The target is a helix-turn-helix transcriptional regulator from Bacillales: MMNEYCDAVIKNSTRHLSPVVKKAVDYIHLHLDHSLSLNEIAAILHVNSSHLSRKFKQDMNMTIIDYINQRRVEEAKLYLQRGNISITEIAFMVGFNDLNYFTRVFKKFTSFTPSQYMKSEQDI

The starting binder is a nanobody: QVKLQESGGGLVQPGESLTLSCAVSVRISDFYFLGWYRQAPGKQREMVASIDSYGSPLYLDSVKGRFTVSRDNTKNTVKLQMNSLKPEDTAIYYCNAIDTRDAGGNNYWGQGTQVTVSS

Backbone model:
């Protein structure tokens, strides 16, 4: 359900995105592991940050910050499934600046802590 | 722009208590996670306690049951009540704020306050 919802939102949103939101999504995807903020993305796209924020929320049904962190969590899942990298290292590799924050965000989007997620994947 | 100022550190005997307080220079709102980290000589900084915008705390296992973190958004303060102090709790304690409006979270740190638990 949650993975299907996430996939469905992305699929439907890319078909109907305004040009500025599509450019933002493309930029986020290419730079996911680097520092990302609303103001930096707006500056790169040569648009007003308040405008980008409103259009992004309108088109994507989530904030640009939530979208970025959701994508980072999805990438973190891939590293956790491999099981050869510490959770702390994974958090920083995917762009989080604090392990505690990563853990809370990961749980927000997956319902599991990163440790719980890694354990369940290793049991499979 | 976020400035954090700790107080309440000091030298105590094992088993005693201390309350650390942290004044935050901006209005504490529902997009700040707040907490306390510590760093002992020769060790990495570690999270001791954090409290999210809903008041949900998280603790390092070794302090759970002894330490209590709280936030008062009207006074712009974060507190750490430390009971049953042990020599291994000796460290510099840092107040921390995480601005969750930036992707990945943006950390702000206080100057630190020394807590020493003598033997």
């Amino acid at each position: 359900m949650m993975n299907e919802y996430c996939d469905a939102v992305i699929k439907n949103s890319t078909r109907h995105l305004s040009p500025v939101v599509k450019k933002a999504v493309d930029y986020i995807h290419l730079h996911l592991d680097h520092s990302l903020s609303l103001n930096e993305i707006a500056a790169i796209l040569h648009v007003n940050s308040s405008h980008l924020s409103r259009k992004f929320k309108q088109d994507m049904n989530m904030t640009i910050i939530d979208y970025i962190n959701q994508r980072r969590v999805e990438e973190a899942k891939l590293y956790l499934q491999r099981g050869n990298i510490s959770i702390t290292e994974i958090a920083f590799m995917v762009g989080f600046n604090d392990l505690n924050y990563f853990t809370r965000v990961f749980k927000k989007f997956t319902s599991f802590t990163p440790s719980q997620y890694m354990k369940s994947e290793q049991d499979i | 722009q976020v400035k954090l100022q700790e107080s309440g550190g000091g030298l105590v005997q094992p088993g005693e208590s201390l309350t650390l307080s942290c004044a935050v220079s901006v209005r504490i709102s529902d997009f700040y996670f707040l907490g306390w980290y510590r760093q002992a000589p020769g060790k990495q900084r570690e999270m001791v306690a954090s409290i999210d915008s809903y008041g949900s705390p998280l603790y390092l296992d070794s302090v759970k049951g002894r330490f209590t973190v709280s936030r008062d958004n009207t006074k712009n303060t974060v507190k750490l009540q430390m009971n049953s102090l042990k020599p291994e709790d000796t460290a510099i304690y840092y107040c921390n704020a995480i601005d969750t409006r930036d992707a990945g979270g943006n950390n702000y740190w206080g100057q630190g306050t020394q807590v020493t638990v003598s033997s």

The site combines target helices, bearing Ile65, Ile68, Tyr101 and Arg104, with a loop containing Asn97 and Asp98. The binder meets it with all three CDR loops and part of its framework. Numbering is sequential along each chain, and mutations always refer to the binder. Every structure here is computed, as is every verdict on whether binding rises, falls or holds.

## Round 1: G104N

What happens when G104N adds a side chain in CDR3?

Prediction: Binding is weaker. Binder Gly104 makes a backbone-to-backbone hydrogen bond with target Asn97, while the variant has no reliable pose. Glycine's small size and flexibility may suit this close approach.

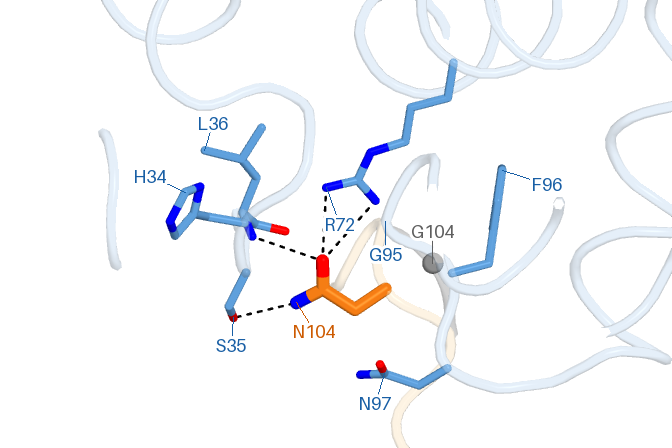
G104N near target Leu36, Arg72 and Asn97, with the old side chain gray, the new one orange and target residues blue. In every panel, a dashed line is a polar contact in that particular model; the text follows the consensus of the predictions, so the two can differ.

## Round 2: D102N

How does D102N, which removes a CDR3 charge, fare?

Prediction: It comes out far behind, with no dependable placement on the target. Binder Asp102 only grazes target Ser37 and Ile65, so its contacts do not explain the loss.

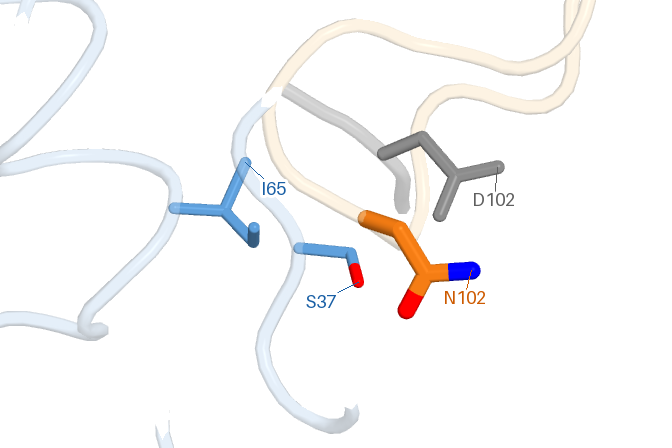
D102N overlaid on the parent's pose, near target Ser37 and Ile65.

## Round 3: I51Q and G104L

What follows from I51Q in CDR2 with G104L in CDR3?

Prediction: Binding is greatly reduced. Binder Ile51 hardly reaches target Arg104, whereas binder Gly104 bonds to target Asn97. The variant's pose is uncertain. Leucine may crowd the loop, but either mutation could be responsible.

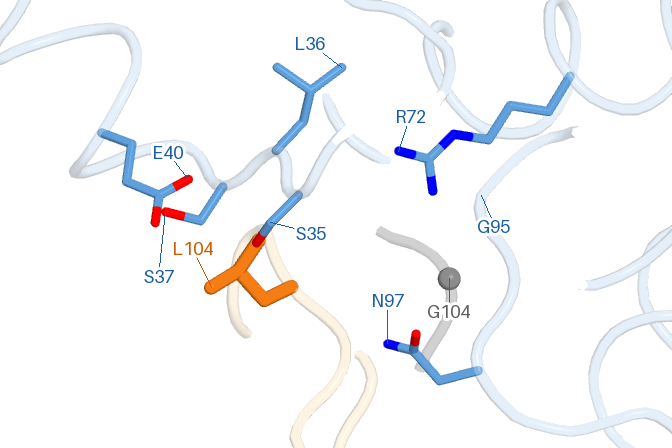
G104L overlaid on the parent's pose, near target Leu36, Arg72 and Asn97.

## Round 4: L58S and N107H

How do L58S in CDR2 and N107H in CDR3 affect binding?

Prediction: The pair is expected to hurt badly, and no clear pose emerges. Binder Leu58 rests against target Arg104, and binder Asn107 hydrogen-bonds to the backbone of target Asn97. Serine offers less packing surface and histidine changes the bonding geometry, so both are plausible causes.

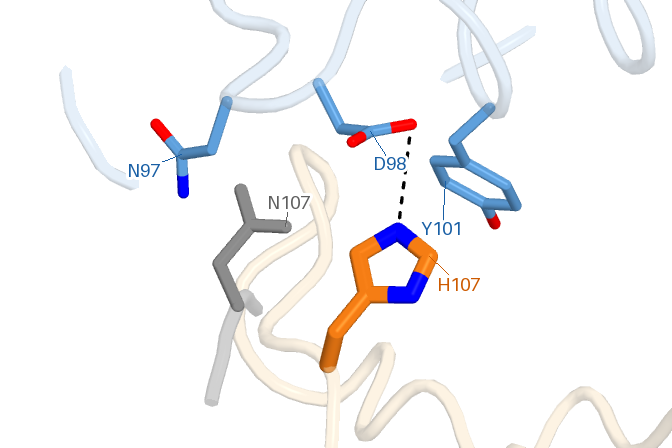
N107H beside target Asn97, Asp98 and Tyr101.

## Round 5: F33L and G104I

What does F33L in CDR1 do alongside G104I?

Prediction: Binding is much weaker, with no trustworthy pose. Binder Phe33 lies against target Tyr101 and Arg104, partners that suit an aromatic ring. Leucine removes that ring, while branched isoleucine may strain the backbone facing target Asn97.

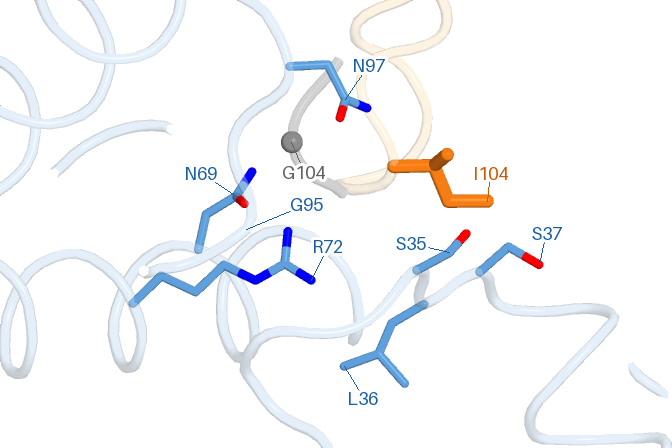
G104I overlaid on the parent's pose, near target Leu36, Arg72 and Asn97.

## Round 6: S50L

What is the effect of S50L in CDR2?

Prediction: It comes out behind. Binder Ser50 hydrogen-bonds to target Asn100 and Arg104. Leucine is bulkier and has no hydroxyl, which may be why the variant cannot be placed reliably.

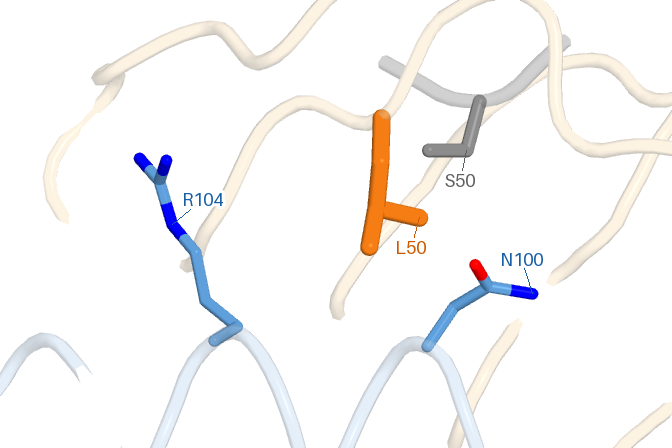
S50L beside target Asn100 and Arg104.

## Round 7: Y54D and R101A

What happens with Y54D in CDR2 and R101A in CDR3?

Prediction: Binding is greatly improved, and this variant becomes the parent sequence. Binder position 54 has no consistent target contact before or after. Binder Arg101 brushes target Ile65, and its alanine replacement brushes target Ser37.

The larger change is a shift in pose. Binder Tyr32 now packs against target Ile65 and hydrogen-bonds to target Asp66 and Asn69. Binder Tyr37 loses its bond to target Asp98, and binder Asp52 loses its packing and salt bridge with target Arg104. The new Tyr32 contacts may explain the gain, though neither mutation can be credited alone.

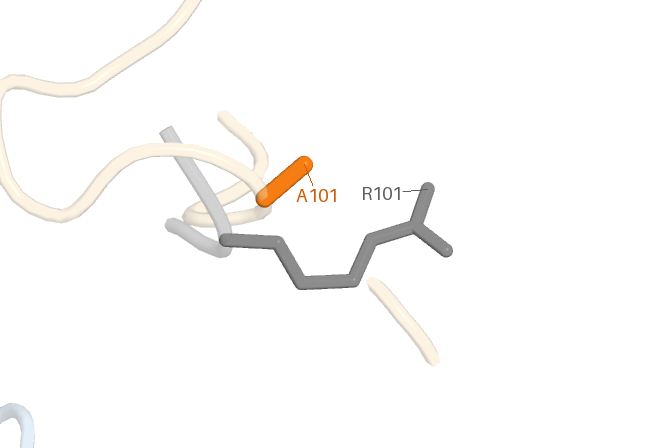
R101A, with the old binder overlaid on the new pose and no target residue near enough to draw.

## Round 8: N107D

How does N107D, which adds a CDR3 charge, fare?

Prediction: Binding is much weaker. Binder Asn107 now hydrogen-bonds to target Asp98 and Asn100. Aspartate has nearly the same shape but puts a negative charge beside target Asp98, probably exchanging a hydrogen bond for repulsion.

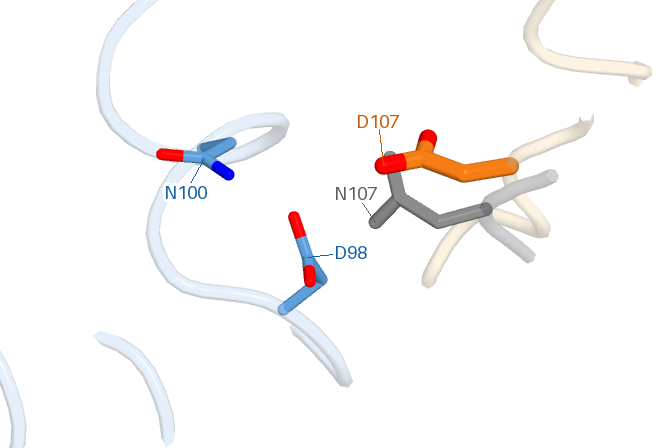
N107D beside target Asp98 and Asn100.

## Round 9: F33S and N107D

What if F33S in CDR1 accompanies N107D?

Prediction: The pair falls far behind the parent sequence, and its pose is unresolved. Binder Phe33 packs against target Tyr101, Arg104, Val105 and Lys108, a patch too broad for serine to cover. Yet N107D is very costly alone, so the share due to F33S is unknown.

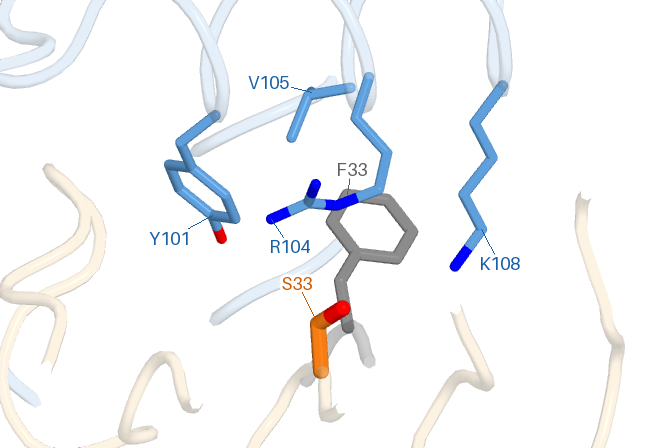
F33S facing target Tyr101, Arg104, Val105 and Lys108.

## Round 10: T100Y and N106Y

What do T100Y and N106Y, both in CDR3, bring?

Prediction: Binding is sharply reduced. Binder Thr100 packs against target Ile65, which tyrosine only skims. Binder position 106 loses its faint contact with target Asn97.

Elsewhere, binder Ala103 gains a backbone hydrogen bond to target Tyr101, but binder Gly105 loses its bond to target Asn97 and binder Tyr37 leaves target Asn100. One or both rings may unsettle the loop.

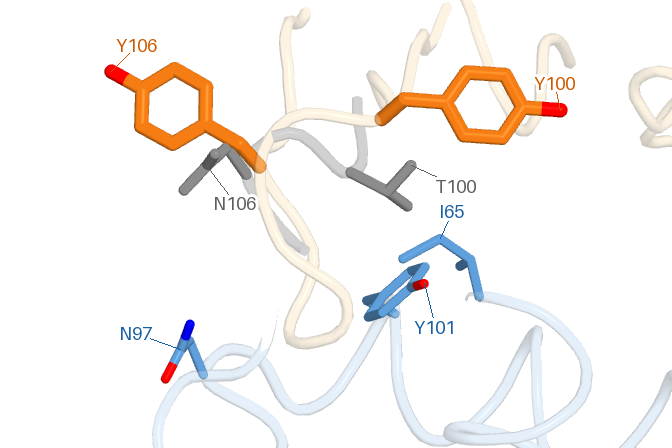
T100Y and N106Y with target Ile65, Asn97 and Tyr101.

## Round 11: S29N and Y59T

How do S29N in CDR1 and Y59T in CDR2 change the result?

Prediction: The variant comes out ahead and becomes the parent sequence. Binder position 29 has no lasting target contact in either form. The backbone hydrogen bond between binder Tyr59 and target Lys107 disappears with threonine, so the contacts leave this gain unexplained.

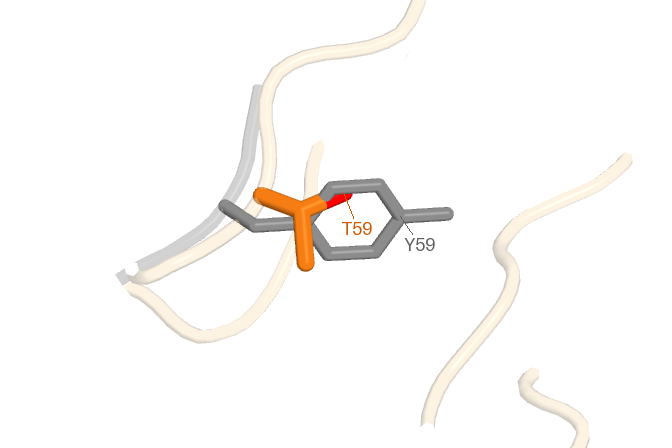
Y59T, with no target residue near enough to draw.

## Round 12: N107I

What does N107I do in CDR3?

Prediction: It is expected to hurt. Binder Asn107 hydrogen-bonds to target Asp98, while isoleucine merely packs against it. Together with N107D, this suggests that the target's carboxylate prefers a hydrogen-bond donor.

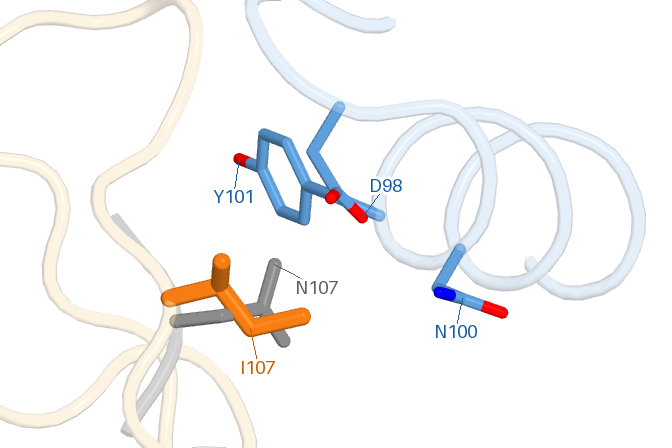
N107I near target Asp98, Asn100 and Tyr101.

## Round 13: Y32K and G105W

What follows from Y32K in CDR1 and G105W in CDR3?

Prediction: Binding is far weaker, with no convincing pose. Binder Tyr32 packs against target Ile65, Asp66 and Tyr101 and hydrogen-bonds to target Asp66, Asn69 and Lys108. Lysine is unlikely to replace both ring and hydroxyl. Tryptophan may also disturb the backbone bond from binder Gly105 to target Asn97.

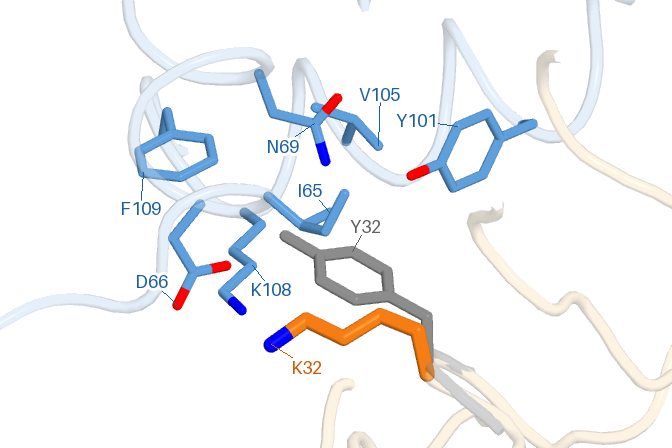
Y32K overlaid on the parent's pose, near target Ile65, Asp66, Asn69, Tyr101 and Lys108.

## Round 14: F33L and G104S

How does F33L fare when paired with G104S?

Prediction: It comes out far behind. Binder Leu33 keeps target Tyr101 and Arg104 but loses target Val105 and Lys108. Binder Ser104 retains the backbone bond with target Asn97, packs against it, and adds hydrogen bonds to target Arg72 and the Gly95 backbone.

Binder Tyr37 and Met47 gain contacts with target Asn100, and binder Asp52 regains its salt bridge with target Arg104. However, binder Tyr32 loses its packing with target Ile65 and its bonds to target Asp66 and Asn69. The CDR1 losses seem to outweigh the additions.

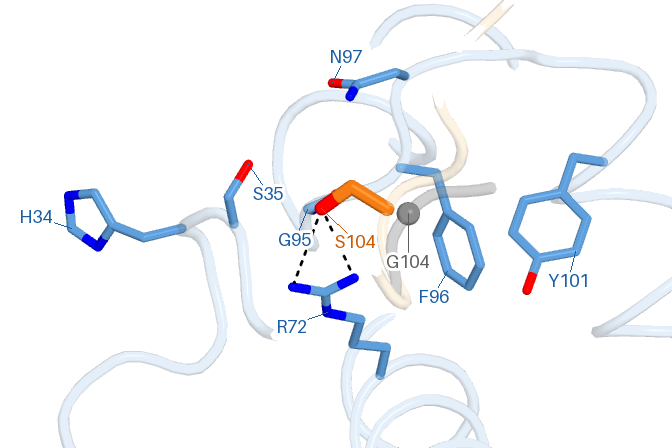
G104S near target Arg72, Gly95 and Asn97.

## Round 15: I98V

What happens when I98V shortens a CDR3 side chain?

Prediction: Binding is improved, and the mutation is kept. Isoleucine and valine both pack against target Tyr101. The smaller residue may fit more comfortably, though the contacts show no clear reason.

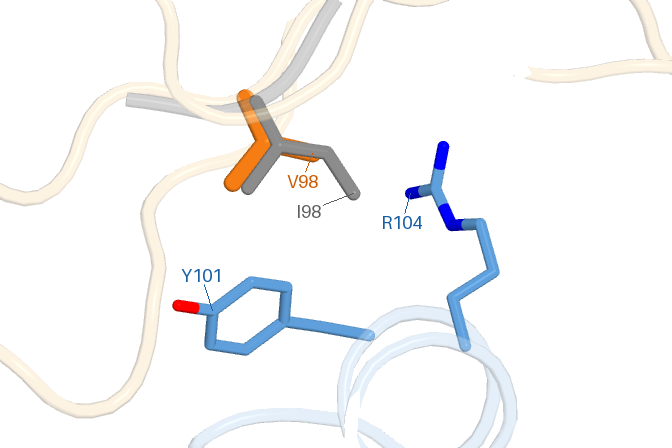
I98V beside target Tyr101 and Arg104.

## The resulting design

The best design carries S29N, Y54D, Y59T, I98V and R101A. Its interface is modelled with confidence, and its predicted binding is much stronger than at the start.

Final sequence: QVKLQESGGGLVQPGESLTLSCAVSVRINDFYFLGWYRQAPGKQREMVASIDSDGSPLTLDSVKGRFTVSRDNTKNTVKLQMNSLKPEDTAIYYCNAVDTADAGGNNYWGQGTQVTVSS

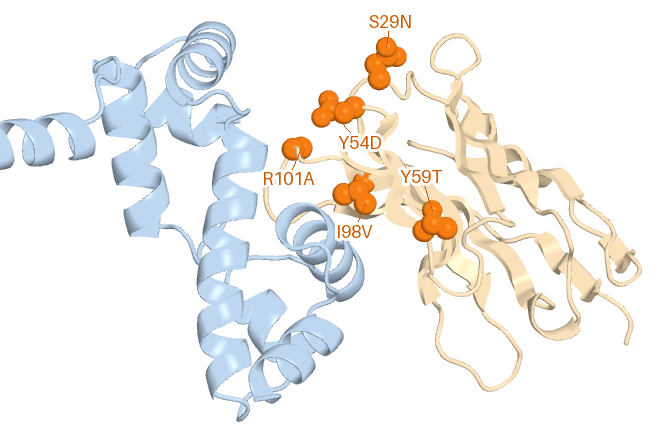
The final complex, with the target pale blue, the binder pale orange and side chains that differ from the start as orange spheres.

## What the predictions favor

Against the target's helices, the predictions favor two CDR1 aromatics: Tyr32 packing on target Ile65 and Tyr101 while bonding to target Asp66, Asn69 and Lys108, and Phe33 covering target Tyr101, Arg104, Val105 and Lys108. Both were changed only alongside other mutations. Compact binder Val98 and Thr100 suit target Tyr101 and Ile65.

Target Arg104 takes hydrogen bonds from binder Tyr37, Ser50 and Asn96, with packing from binder Met47 and Leu58. Binder Asp52 pairs with target Lys108.

Along the target's loops, the predictions favor small residues that bond through their backbones: binder Ala103 with target Leu36, and binder Gly104 and Gly105 with target Asn97. They also favor binder Asp102, which ends up bonded to target Ser35 and Asn97, and a neutral donor, binder Asn107, facing target Asp98.

The changes to avoid are added bulk at binder positions 50 and 104, an acidic or hydrophobic residue at 107, loss of the charge at 102 and, less certainly, removal of either CDR1 ring or new rings within CDR3.